# Designing a nanobody against a TfoX N-terminal domain-containing protein

Target, a TfoX N-terminal domain-containing protein from Rubellimicrobium mesophilum: MDLAMRDRDLEQRLRADLTTRDGITETTMFGSLAFLLRGNLLACASHEGLLARLGRGNEGWALALPGVTTPMSGTRSMKGWVRLPPGLAADPALRARVLDAATAFVASLPPK

Starting nanobody, numbered sequentially along the chain: QVQLAESGGGLVQAGGSLRLSCAASGRTSSLLVMGWFRQAPGKERDFVAGIYIRTGVTYYADSVKGRFTITRDNYKNTLYLQMDSLKPEDTAVYYCKGFYLPPNSPKVDSVWGQGTLVTVSS

The two are predicted to dock like this:
Amino acid sequence: MDLAMRDRDLEQRLRADLTTRDGITETTMFGSLAFLLRGNLLACASHEGLLARLGRGNEGWALALPGVTTPMSGTRSMKGWVRLPPGLAADPALRARVLDAATAFVASLPPK
Amino acid sequence: QVQLAESGGGLVQAGGSLRLSCAASGRTSSLLVMGWFRQAPGKERDFVAGIYIRTGVTYYADSVKGRFTITRDNYKNTLYLQMDSLKPEDTAVYYCKGFYLPPNSPKVDSVWGQGTLVTVSS
């Protein structure tokens, strides 16, 4: 496990943004700090930036920003997800907007 | 509401240099990203270079890497594009674009400047 894969500053920022929200839990996944809402994956922090689950059809506004991408799982694009590069994820107003959108979508899912 | 105004375009010989400016005014504290795009005759607007306002991290299209440099003046709210080693294929109208967070909207919005023409002669 290589500590260079984690972004401890982003992790702390996500904790600060999310700790007041009901149903949030944390776990570590593949060198990333991951946050779940009632058992569903909401967001991850790593050296690659902020991964967030906005839901299919809800990600377009974020993807319009240069550098925001649709993450890949192997060869498949993860529709409904976005990755904010670290330079954008560090912006607290943008990060809050993305996390609010992700929370709204994931809250609509059945708990696990 | 952010307004953008480009300047600095003109006629230059191949191999020459030019510096474009984009002055931002209005609610500039809401800016997230600024960038340069260009539109050659008969083509779509293409990304050239961008900068993340909070961190200063820069991005470039492959076609301009090593030749163009984007910078920002922290005091004047002005974005610059230094264009070196210019080629005829760099001929285009160059547009400044800003992406910002409106205070009463859940979504990022954007604004264009009016453009400035760069002509590179052979």

Every structure and binding outcome here comes from computation rather than experiment.

## The CDR3 and CDR1 loops

Q: What does V108Y do in the binder's CDR3?

A: This variant is predicted to bind far more weakly than the starting design, our initial reference. V108 rests against target W61 and L65, whereas the tyrosine variant cannot be placed reliably. The ring is probably too large for this hydrophobic spot.

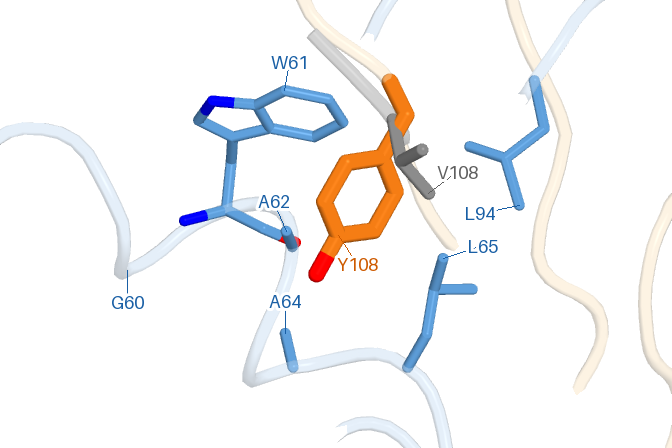
V108Y overlaid on the reference pose near target W61, A64 and L65, with the old side chain gray, the new one orange and target residues blue. Only one of the repeated predictions is pictured each time, with dashes for its possible hydrogen bonds; the description keeps to bonds found in a majority of the models.

Q: What about F99Y, also in CDR3?

A: Predicted binding is far weaker. F99 lies against target L65 and P66, and adding a hydroxyl leaves the binding arrangement uncertain. A polar group may be costly to bury against these nonpolar residues, or may simply lack room.

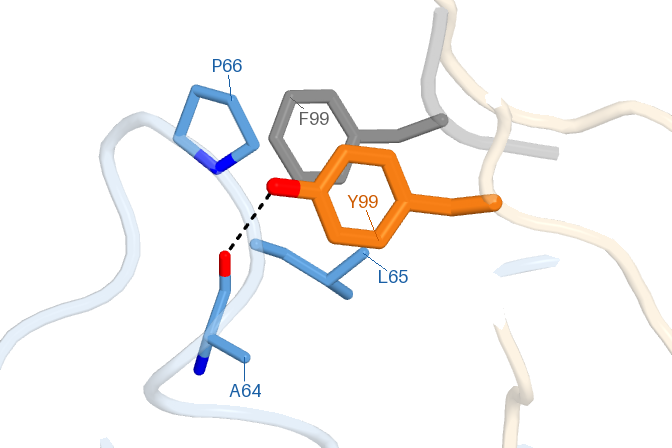
F99Y beside target A64, L65 and P66.

Q: How does V33T in CDR1 fare?

A: It is also predicted to bind far more weakly. V33 touches target P66, but no dependable complex emerges with threonine. The two side chains are similar in size, which points to polarity as the problem.

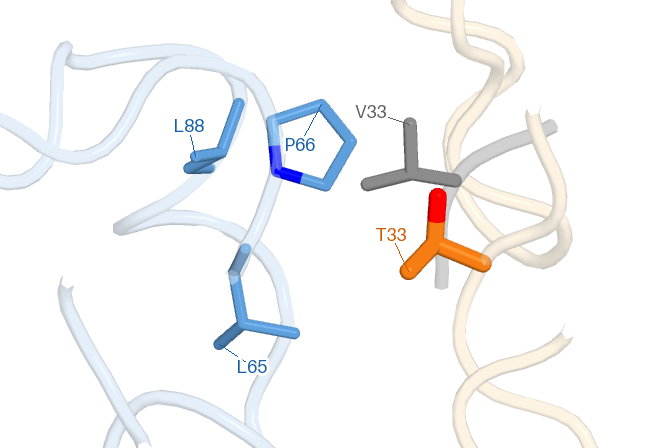
V33T with target L65, P66 and L88.

## CDR2 and the base of CDR3

Q: What follows from T55V in CDR2?

A: The variant is predicted to bind more tightly and becomes the reference. T55 touches target G87, while valine meets D91 instead. Binder V57 gains contact with target G87 and L88, binder Y52 shifts its packing from target P85 and G87 to P66, and binder L101 leaves target A93. Replacing a hydroxyl with a methyl may help CDR2 settle onto this largely nonpolar surface.

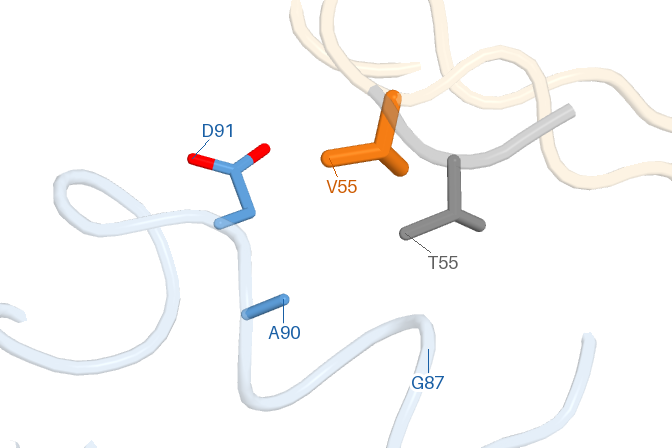
T55V near target G87, A90 and D91.

Q: With V55 in place, what does S110D do in CDR3?

A: Tighter binding is predicted, so this change joins the reference. Neither serine nor aspartate touches the target consistently. Elsewhere, binder L32 gains target L65 and binder L101 regains target A93. The effect may be indirect, through loop shape, but the contacts do not establish a cause.

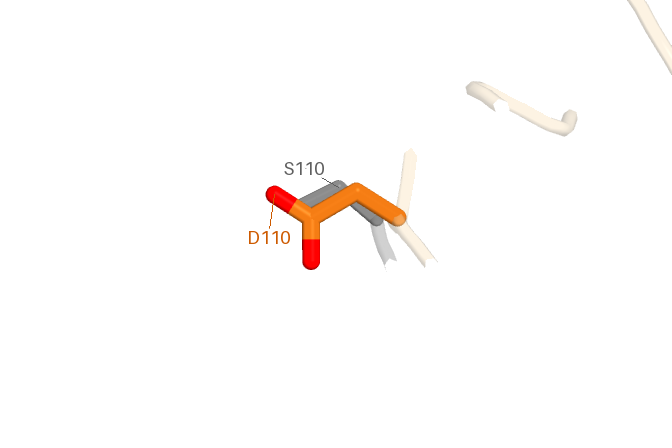
S110D, with no target residue close enough to draw.

Q: How does CDR2 respond to Y52W?

A: The variant is predicted to bind far more weakly. Y52 hydrogen-bonds to the backbone of target P66 and sits against P66 and L88. With tryptophan, the binder finds no convincing position. The larger ring lacks the hydroxyl and probably cannot reproduce that fit.

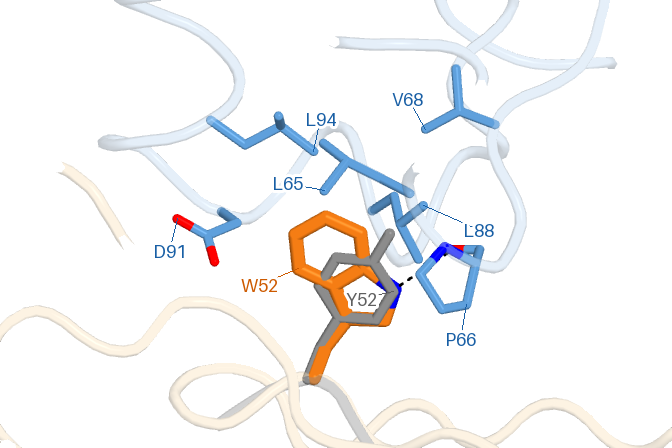
Y52W among target P66, V68, L88 and L94.

## The aromatic side chains around target P66

Q: What happens with F99I in CDR3?

A: Binding is predicted to be weaker. In the current reference, F99 spans target A64, L65 and P66, while isoleucine reaches only L65. Taken with F99Y, this suggests a preference for a broad ring that is wholly nonpolar.

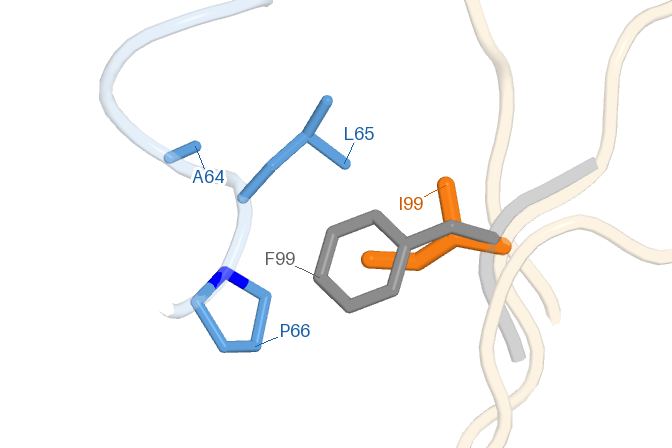
F99I beside target A64, L65 and P66.

Q: What is the effect of Y59N in CDR2?

A: This variant is predicted to bind far more weakly. Y59 covers target P66, G67 and L88, and the modelled complex becomes unreliable with asparagine. A small polar amide probably cannot replace the ring's packing surface.

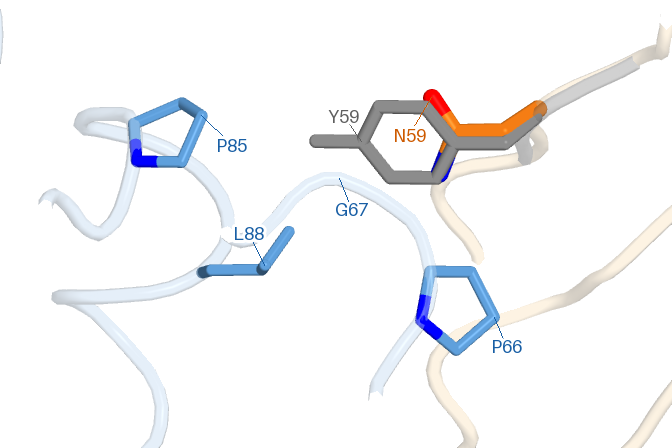
Y59N overlaid on the reference pose, with target P66, G67, P85 and L88.

Q: And Y59Q at the same position?

A: Again, the prediction is far weaker binding. Glutamine reaches farther than asparagine, yet yields no trustworthy placement over target P66, G67 and L88. Extra length alone does not seem to make up for the ring.

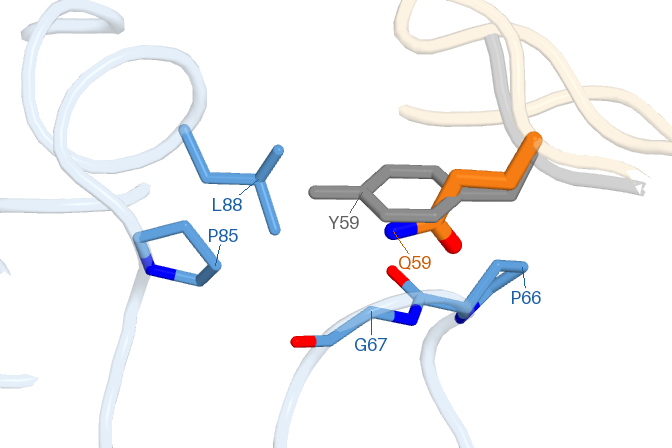
Y59Q overlaid on the reference pose, with target P66, G67, P85 and L88.

## CDR3 near target R97

Q: What does K107G do in CDR3?

A: It is predicted to bind more tightly, and the reference now carries it alongside T55V and S110D. Lysine's contact with target W61 disappears, while the backbone hydrogen bond to target R97 remains. Removing a positive charge near that arginine may help, as may glycine's backbone freedom.

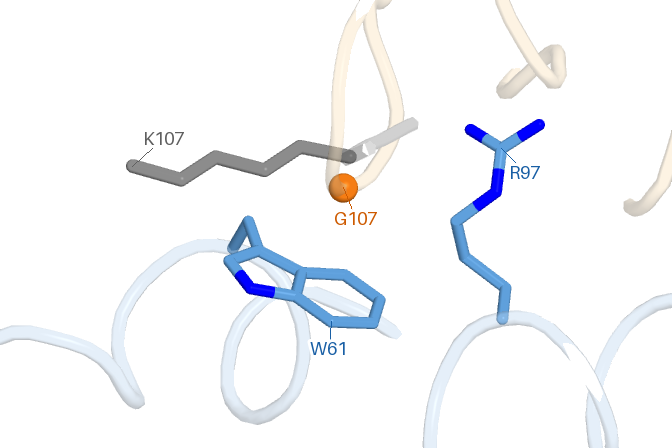
K107G with target W61 and R97.

Q: How does L101E fare in the same loop?

A: The variant is predicted to bind more weakly. L101 leans on target A93 and R97. Glutamate keeps the R97 contact and adds a salt bridge to it, but gives up A93. Binder P102 loses its backbone hydrogen bond to target R97, and binder L32 loses target L65 and L94, although binder Y52 picks up L94. The charge pair apparently does not repay these losses.

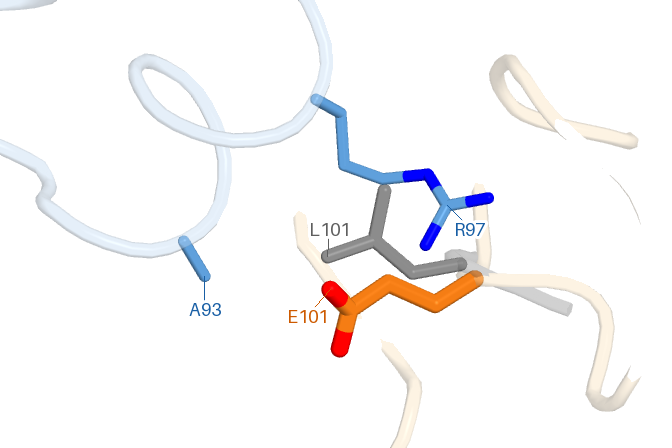
L101E beside target A93 and R97.

## The CDR1 and CDR2 surface

Q: What comes of Y52D in CDR2?

A: Far weaker binding is predicted. Tyrosine's hydrogen bond to target P66 and its packing against P66 and L88 give way to an uncertain arrangement. Aspartate is short, charged and unable to donate a hydrogen bond from its side chain. Together with Y52W, this suggests that the site suits tyrosine's particular shape and chemistry.

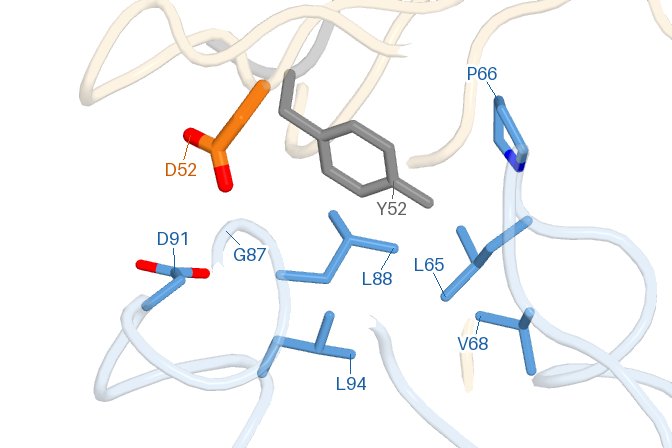
Y52D among target P66, V68, L88 and D91.

Q: What about L32I in CDR1?

A: It is predicted to bind about as tightly, and the reference keeps leucine. L32 contacts target L65 and L94, whereas isoleucine only grazes L94. Close packing by this side chain therefore seems dispensable.

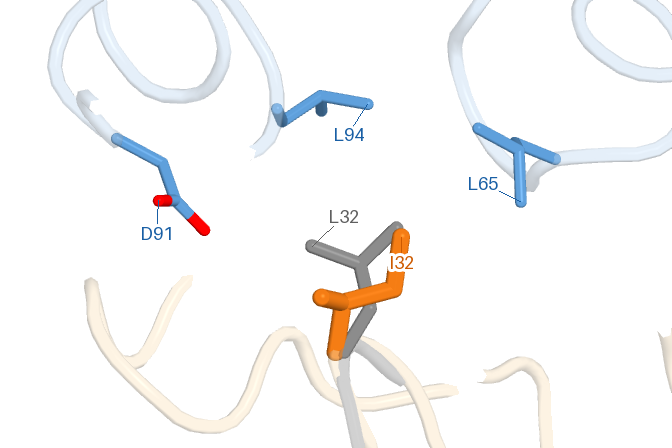
L32I near target L65, D91 and L94.

Q: What does Y59F do in CDR2?

A: Predicted binding is essentially unchanged, so tyrosine stays. Phenylalanine preserves the contacts with target P66, G67 and L88 and adds P85. Set beside Y59N and Y59Q, this implies that the ring matters and the hydroxyl is optional.

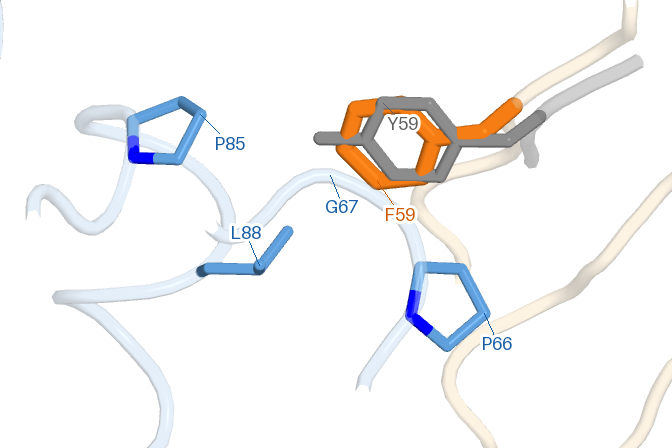
Y59F with target P66, G67, P85 and L88.

Q: How does R54H in CDR2 compare?

A: The variant is predicted to bind about as well and is not carried forward. Both residues touch target D91, so arginine's charge appears unnecessary. Binder L32 loses target L65 and binder L101 loses target A93, without evident cost.

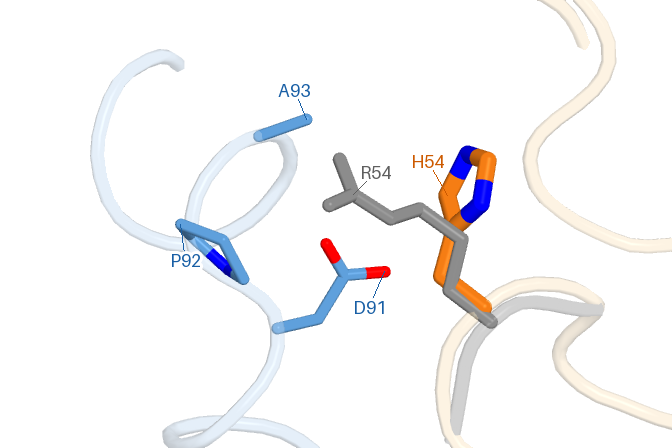
R54H beside target D91, P92 and A93.

Q: What happens with L32P in CDR1?

A: It is predicted to bind far more weakly. Leucine's contacts with target L65 and L94 vanish, and proline makes no lasting replacements. Binder Y52 gains target L94, and binder L101 moves from target A93 to L65 and L94. Binder P102 and S105 lose their backbone hydrogen bonds to target R97. Since L32I sheds packing harmlessly, the likelier cause is that proline distorts CDR1 and disturbs neighbouring CDR3.

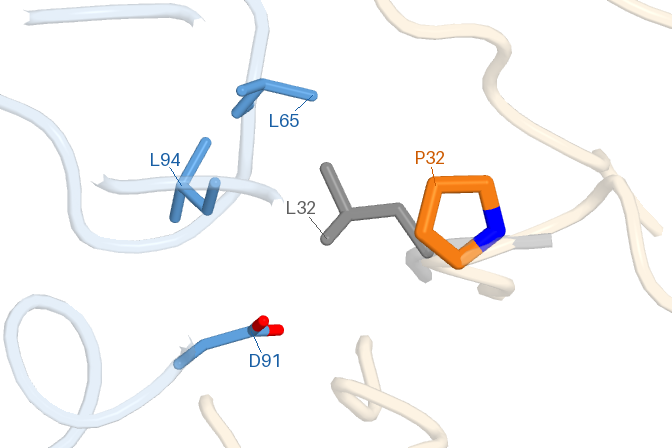
L32P near target L65, D91 and L94.

## The whole interface

The best design combines T55V, K107G and S110D. It is predicted to bind far more tightly than the starting nanobody, and its interface is modelled with confidence.

Final sequence: QVQLAESGGGLVQAGGSLRLSCAASGRTSSLLVMGWFRQAPGKERDFVAGIYIRVGVTYYADSVKGRFTITRDNYKNTLYLQMDSLKPEDTAVYYCKGFYLPPNSPGVDDVWGQGTLVTVSS

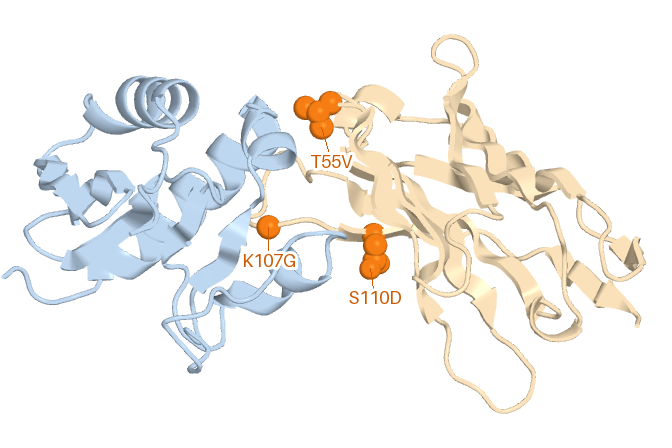
The final complex, with the target pale blue, the binder pale orange and the side chains that differ from the start as orange spheres.

The predictions favor a binder that covers target L65, P66 and L88 with closely fitted nonpolar and aromatic side chains. On the binder, that means valine at 33, phenylalanine at 99, tyrosine or phenylalanine at 59, and tyrosine at 52 to hydrogen-bond with the target backbone. They also favor valine at 55, and a compact valine at 108 against target W61 and L65.

Around target R97, they favor leucine at binder 101 and backbone hydrogen bonds from binder P102, S105 and G107. Aspartate is preferred at binder 110 despite having no steady partner on the target. Binder position 32 tolerates isoleucine, and 54 tolerates histidine.

The binder changes to avoid, on these predictions, are a hydroxyl at 33 or 99, isoleucine at 99, tyrosine at 108, tryptophan or aspartate at 52, amides at 59, glutamate at 101 and proline at 32.